# Designing a minibinder against nuclear protein SET

The chosen site on nuclear protein SET, from Alphaproteobacteria, posed an electrostatic problem. Its loops and helices were crowded with aspartates, beside strands bearing hydrophobic side chains. Covering carboxylates strips away their water, a cost that a binder must repay with salt bridges or hydrogen bonds.

Target sequence: MKITIKDSPLHGLGVFAVEDIAAGSTIERCFYLVIDDDDLQSTNRLNDYLFTSPDDPNDYLCVMGCGMVYNHGNPANAEWQIDDDDNRFVRFSALCDIKASTEILHDYGADYWTTRAET

Starting binder, 66 residues: DRPEYPPAEEEDLLRRSLRSALRQARQDGVSEGEVRAAEARARREGSTRYEVRRAVKREIREKAGR

Predicted starting complex, target first:
Amino acid sequence: MKITIKDSPLHGLGVFAVEDIAAGSTIERCFYLVIDDDDLQSTNRLNDYLFTSPDDPNDYLCVMGCGMVYNHGNPANAEWQIDDDDNRFVRFSALCDIKASTEILHDYGADYWTTRAET
Amino acid sequence: DRPEYPPAEEEDLLRRSLRSALRQARQDGVSEGEVRAAEARARREGSTRYEVRRAVKREIREKAGR
Repeated sequence: MKITIKDSPLHGLGVFAVEDIAAGSTIERCFYLVIDDDDLQSTNRLNDYLFTSPDDPNDYLCVMGCGMVYNHGNPANAEWQIDDDDNRFVRFSALCDIKASTEILHDYGADYWTTRAET
Repeated sequence: DRPEYPPAEEEDLLRRSLRSALRQARQDGVSEGEVRAAEARARREGSTRYEVRRAVKREIREKAGR
């Protein structure tokens, strides 16, 4: 396993590299479920962990594996996308070389649905 | 106020929403054919992008038993 979950100095639990991870390589492929706005309850902990779907602003992704444990960071050393090769998975990949013991951080980023501050 | 988009952009947005719905359907064991049939029915009724999306989501839930 390239990764492990440990206490994070940034926030709660985090995901850390166990070994050196090369830039551009896959860190993890995570199965996910599509959750739409009719499935969500108005107040629950899950809402804070769901990813916004890149395809539909009213859909969310419940990302499994370590997917919802990765912390956000700036600068990020990882990114995610629905895997172009297999859309059953979200793929986390390294943006740069990540040394063993380094916390893996992604940028949630602005996407089309979430970049509109005021409309 | 819901943003209005040019017709070509509205179509692109709907196609993206349907891509997401197809992934959801696959996860729930609902065939692409059922999703496409629901889409076709909603489009024939003159439905907006949002209404087509909602009709498709409803079909997926009904077929999945959810």

The binder met this site with helices 1 and 3. On helix 1, R16, R19 and R23 gathered around target D55, S17 and S20 hydrogen-bonded to target D56 and D59 respectively, and Q24 and Q27 lay against the target's Y32–V34 strand. Helix 3 directed R53, K57 and R61 toward the target's aspartates.

All structures and binding outcomes here were computed, not measured. Each candidate carried a single change to the binder and was compared with the parent, the best design up to that point.

## 1. Q27R

Q27R made the candidate much less likely to bind, by the model. Binder Q27, on helix 1, had hydrogen-bonded to the backbone of target Y32 and V34 and rested against L33. With arginine, no reliable complex was predicted. A glutamine amide can both donate and accept hydrogen bonds, which suits an exposed strand edge, whereas the longer arginine side chain only donates.

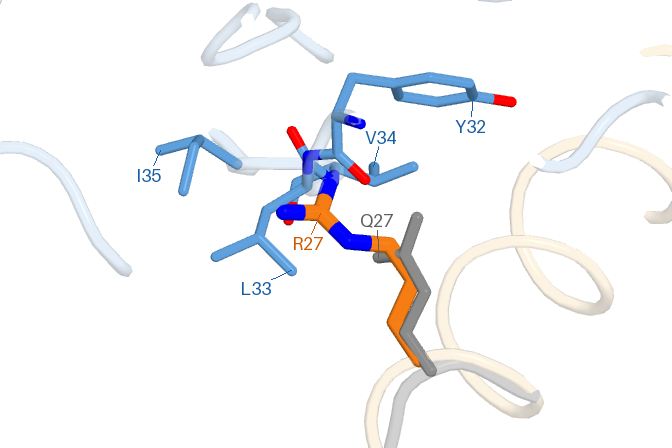
Q27R beside target Y32, L33, V34 and I35, overlaid on the parent's pose, with the old side chain gray, the new one orange and target residues blue. Dashes in these pictures mark polar contacts in a single prediction; the text counts only contacts that most of the models share.

## 2. R61Q

With R61Q, predicted binding was reduced. The arginine, on binder helix 3, had formed salt bridges with target D36, D38 and D39, and without it the binder's placement became uncertain. A shorter, neutral glutamine probably could not compensate this cluster of negative charge.

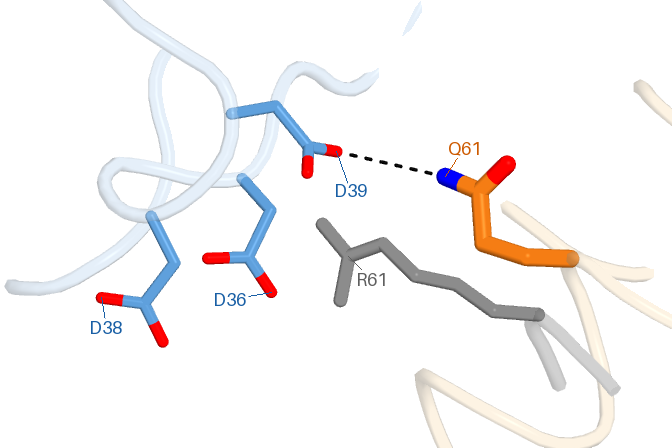
R61Q with target D36, D38 and D39.

## 3. K57R

Predicted affinity decreased with K57R. Like the lysine, the arginine on helix 3 lay against target D36 and paired with D59, and it also reached D56. However, binder R53 traded target D37 for D36, binder Q24 lost its hydrogen bond to D36, and binder R16 stopped packing against target D55. The bulkier group apparently disturbed its neighbours enough to outweigh its extra salt bridge.

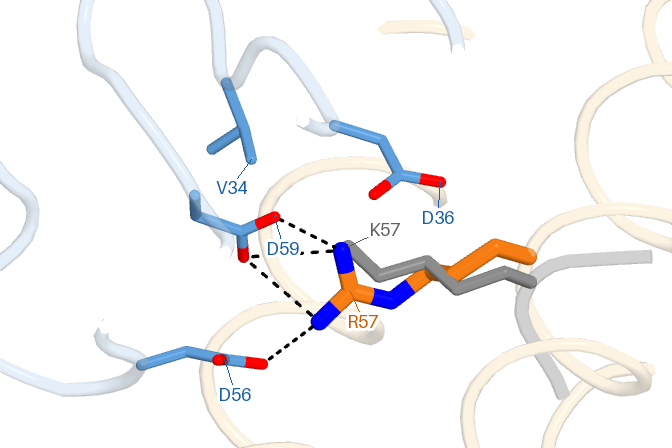
K57R among target V34, D36, D56 and D59.

## 4. P3Y

P3Y left predicted binding essentially unchanged. Neither proline nor tyrosine, in the binder's N-terminal loop, made lasting contact with the target, so the aromatic ring added nothing evident to the interface.

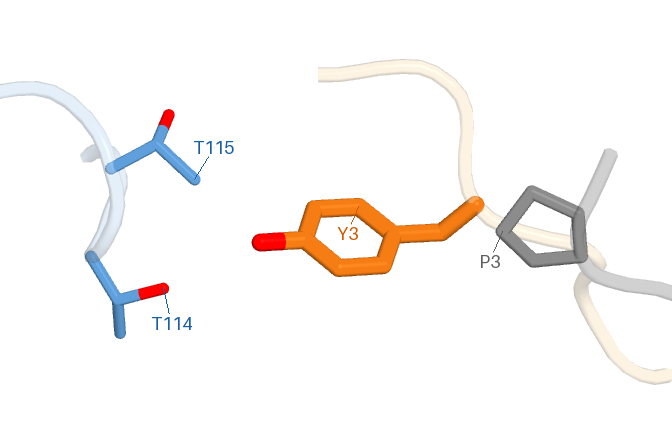
P3Y near target T114 and T115, with the parent overlaid on the candidate's pose.

## 5. K57S

The K57S candidate was expected to be a far weaker binder. The lysine had lain along target D36 and paired with D59, but with serine the model found no dependable arrangement of the two proteins. Serine probably lacked both the reach and the charge to work between these aspartates.

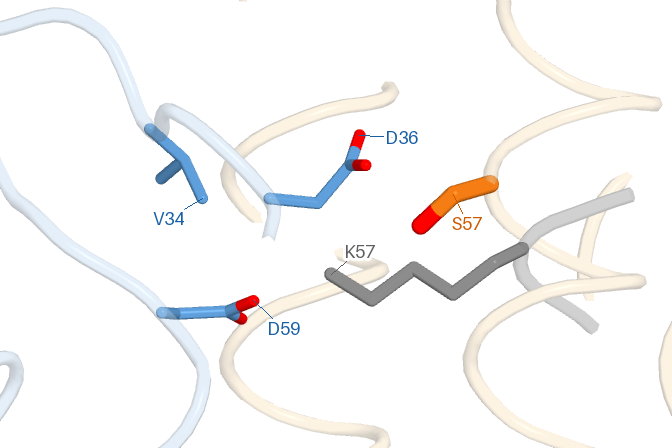
K57S with target V34, D36 and D59.

## 6. Q24L

Predicted binding was much weaker after Q24L. Binder Q24, on helix 1, had packed against target V34 while hydrogen-bonding to D36; the leucine version could not be placed with confidence. Leucine might suit the valine, but it would offer the adjacent carboxylate no hydrogen bond, a likely source of the penalty.

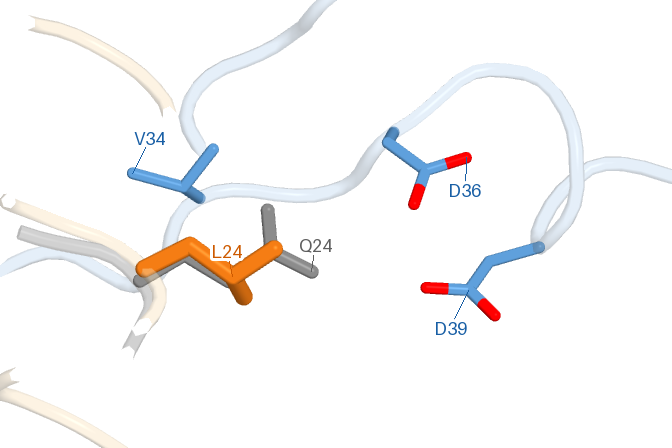
Q24L with target V34, D36 and D39.

## 7. E9M

E9M lowered predicted affinity, and the modelled complex became uncertain. Binder E9, early in helix 1, had no persistent target contact, so the contacts did not explain the loss. Glutamate near a helix's N-terminus often stabilizes it, which offered one untested possibility.

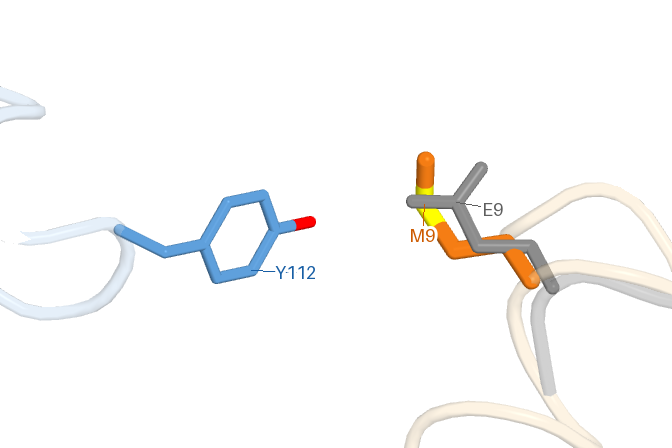
E9M near target Y112, overlaid on the parent's pose.

## 8. R54A

R54A improved predicted binding. Neither the arginine nor the alanine, on binder helix 3, engaged the target consistently, leaving no direct contact to account for the gain. Alanine favors helices and may have steadied the segment carrying binder R53 and K57. This candidate became the parent.

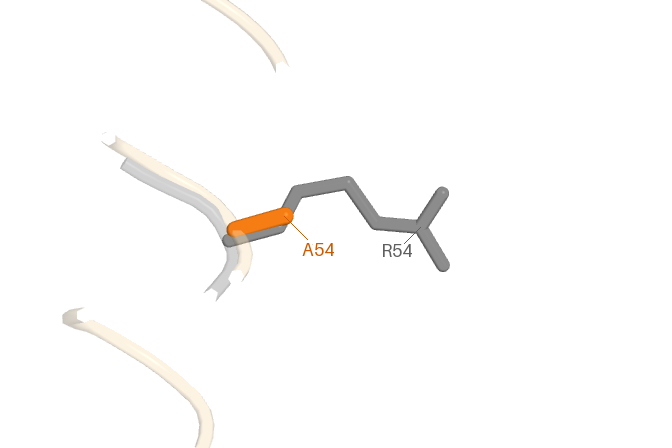
R54A, with no target residue close enough to be drawn.

## 9. Q27R

On the parent carrying R54A, Q27R sharply reduced predicted binding. The glutamine had still been bonded to the backbone of target Y32 and V34 and in contact with L33, and arginine again left the pose unresolved. The repeat supported the inference that this strand edge suited an amide better than added positive charge.

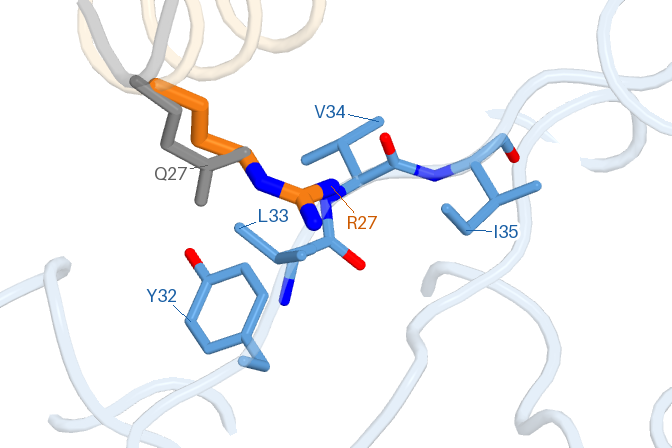
Q27R overlaid on the parent's pose, beside target Y32, L33, V34 and I35.

## 10. R53S

By the model, the R53S candidate was far less likely to bind. Binder R53, on helix 3, had leaned on target D56, formed salt bridges with D56 and D59, and hydrogen-bonded to the backbone of N58. Serine yielded no trustworthy complex. Arginine's broad, charged tip can serve several acceptors at once, a role that a small hydroxyl presumably could not fill.

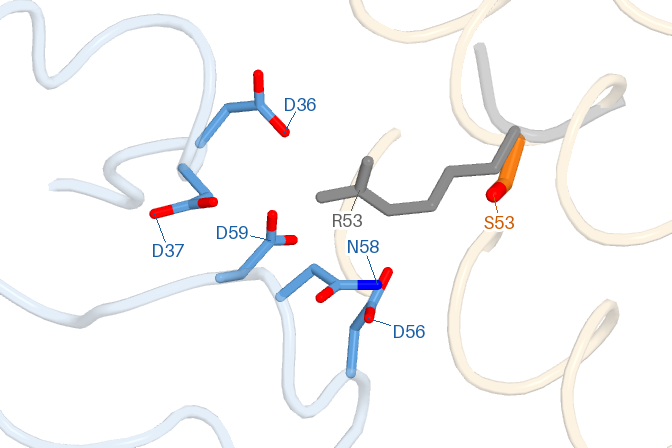
R53S with target D36, D37, D56, N58 and D59.

## 11. R61W

Predicted binding was weaker with R61W. In this parent, binder R61 had paired with target D36 and D38 and packed against D38, whereas tryptophan kept no regular contact. New interactions, from binder R26 to target N87 and binder R53 to target D36, did not make up the difference. Together with R61Q, this suggested that the position needed positive charge, which neither an amide nor a large ring supplied.

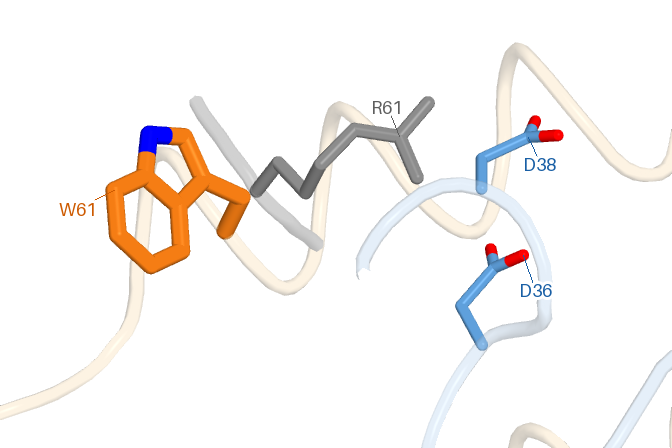
R61W beside target D36 and D38.

## 12. R16K

R16K made little difference to predicted affinity. The arginine, on binder helix 1, had hydrogen-bonded to the backbone of target P54 and met D55 through packing and a salt bridge. Lysine retained only the packing. The lost bonds may have been dispensable because the charge remained and binder R19 and R23 also served D55. The parent kept its arginine.

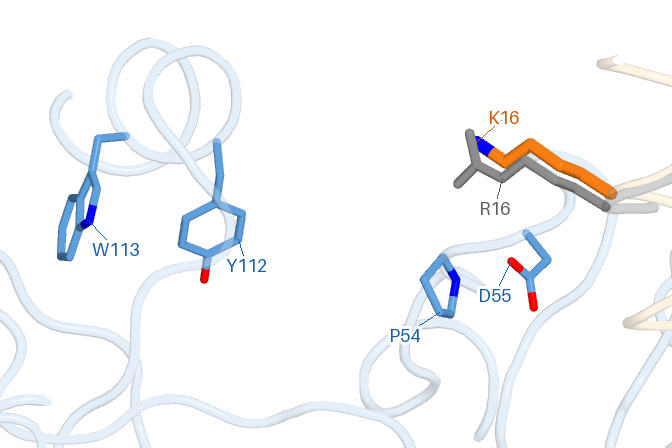
R16K with target P54, D55, Y112 and W113.

## 13. E34A

With E34A, the candidate was expected to be a stronger binder. This position on binder helix 2 held no sustained target contact before or after, so any explanation was indirect. Alanine may have stabilized the helix, or losing a negative charge may have eased the approach to an acidic target. Net charge could not explain both this result and R54A, which removed a positive charge. E34A joined R54A in the parent.

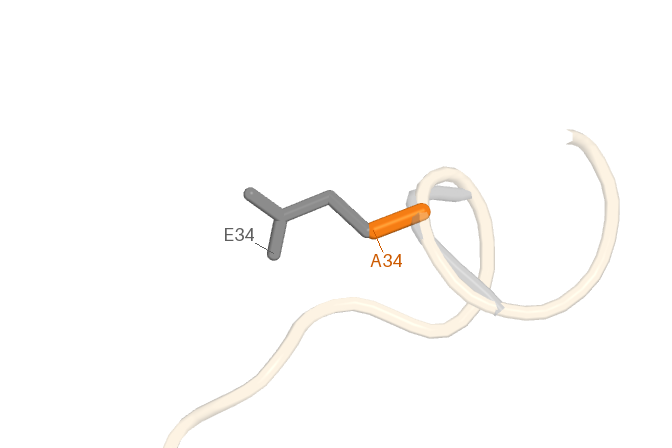
E34A, with no target residue within drawing range.

## 14. R49Y

Predicted affinity increased with R49Y. The arginine on binder helix 3 had found no regular partner, but tyrosine hydrogen-bonded to target D56 and N58 and packed against D56. Binder L13 also came to rest on target P57, and binder R16 moved its backbone hydrogen bond from target P54 to D55, while binder R61 lost its salt bridge to target D36. A rigid ring tipped with a hydroxyl plausibly fitted this polar loop better than a flexible cation. R49Y was carried forward with both alanines.

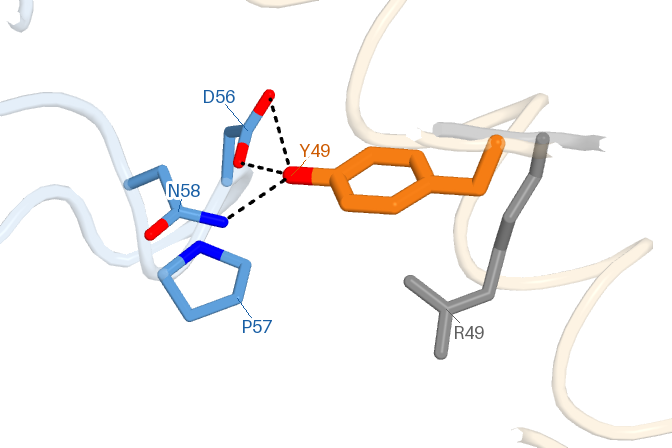
R49Y beside target D56, P57 and N58.

## 15. P6S

Predicted binding stayed about level after P6S. Neither residue formed a stable target contact from the binder's N-terminal loop. As at position 3, proline's rigidity seemed to matter little, and the change was not kept.

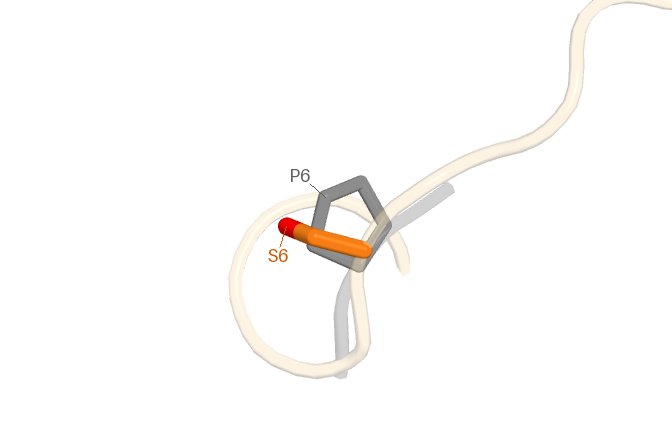
P6S, with no target residue near enough to show.

## 16. K57N

K57N greatly weakened predicted binding. Asparagine still touched target D36 but lost the salt bridges that lysine made with D36 and D59 in this parent. Binder R61 picked up salt bridges to target D36 and D39 without rescuing the result. Across the variants at position 57, short neutral residues cost much more than arginine did, suggesting that charge and reach mattered most and that lysine's slimmer shape fitted best.

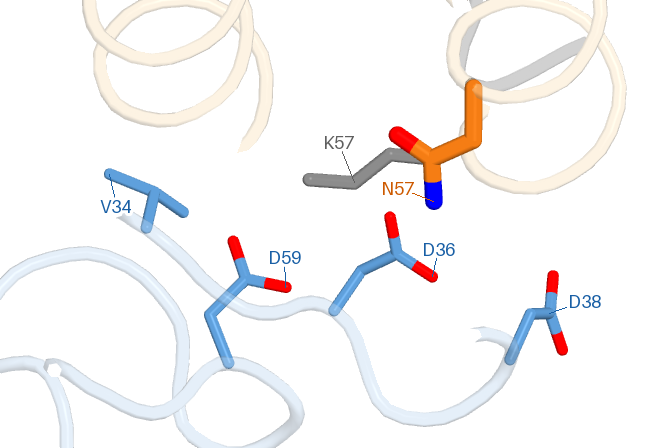
K57N with target V34, D36, D38 and D59.

## 17. A8E

The A8E candidate was about as likely to bind as the parent, by the model. Neither side chain, at the start of binder helix 1, settled against the target. Binder R53 lost its salt bridge to target D37 at no clear cost, suggesting that this pairing was secondary. The change was not retained.

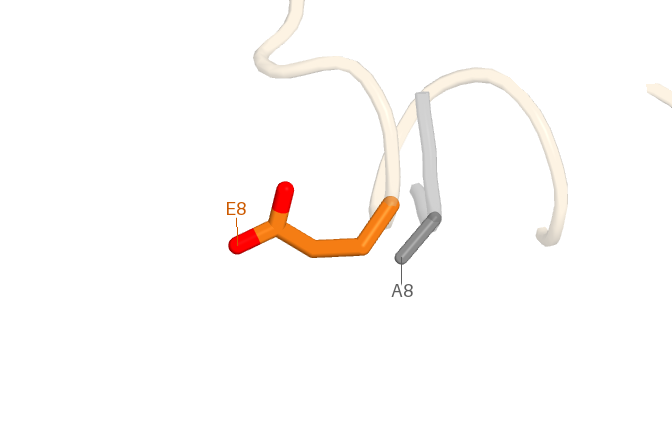
A8E, with no target residue close enough to appear.

## The final design

The best design was candidate 14, carrying E34A/R49Y/R54A. Its predicted binding was far stronger than that of the starting binder, and its interface was modelled with confidence.

Final sequence: DRPEYPPAEEEDLLRRSLRSALRQARQDGVSEGAVRAAEARARREGSTYYEVRAAVKREIREKAGR

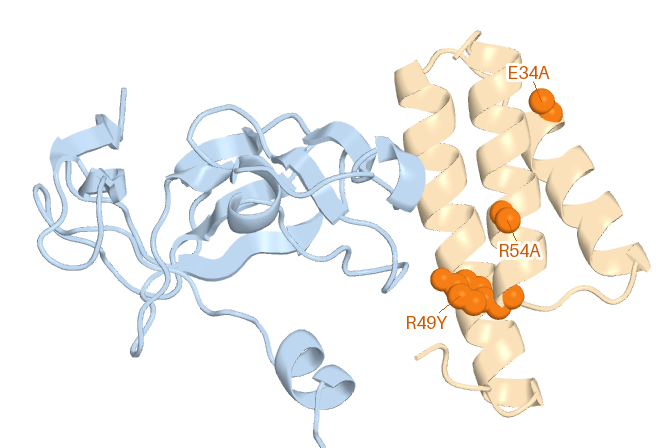
The whole final complex, with the target pale blue, the binder pale orange and side chains that differ from the start as orange spheres.

## What the target wanted

The predictions favored positive side chains placed precisely along binder helix 3: arginine at 53 for target D56, D59 and the N58 backbone, lysine at 57 between target D36 and D59, and arginine at 61 near target D38. Tyrosine at binder position 49 added packing and hydrogen bonds at target D56 and N58.

On binder helix 1, they favored glutamine at 24, spanning target V34 and D36, and at 27, bonding to the backbone of target Y32 and V34. Position 16 accepted either arginine or lysine. Binder L13, S17, R19, S20, R23 and R26 also contacted the target but were never varied, so their importance remained unknown, as did the cost of R26 lying near the like-charged target R88.

The predictions disfavored neutral replacements at binder positions 53, 57 and 61, arginine at 27 or 57, leucine at 24 and, for unclear reasons, methionine at 9. Away from the interface, they favored alanine at binder positions 34 and 54 and were indifferent to the changes tried at 3, 6 and 8.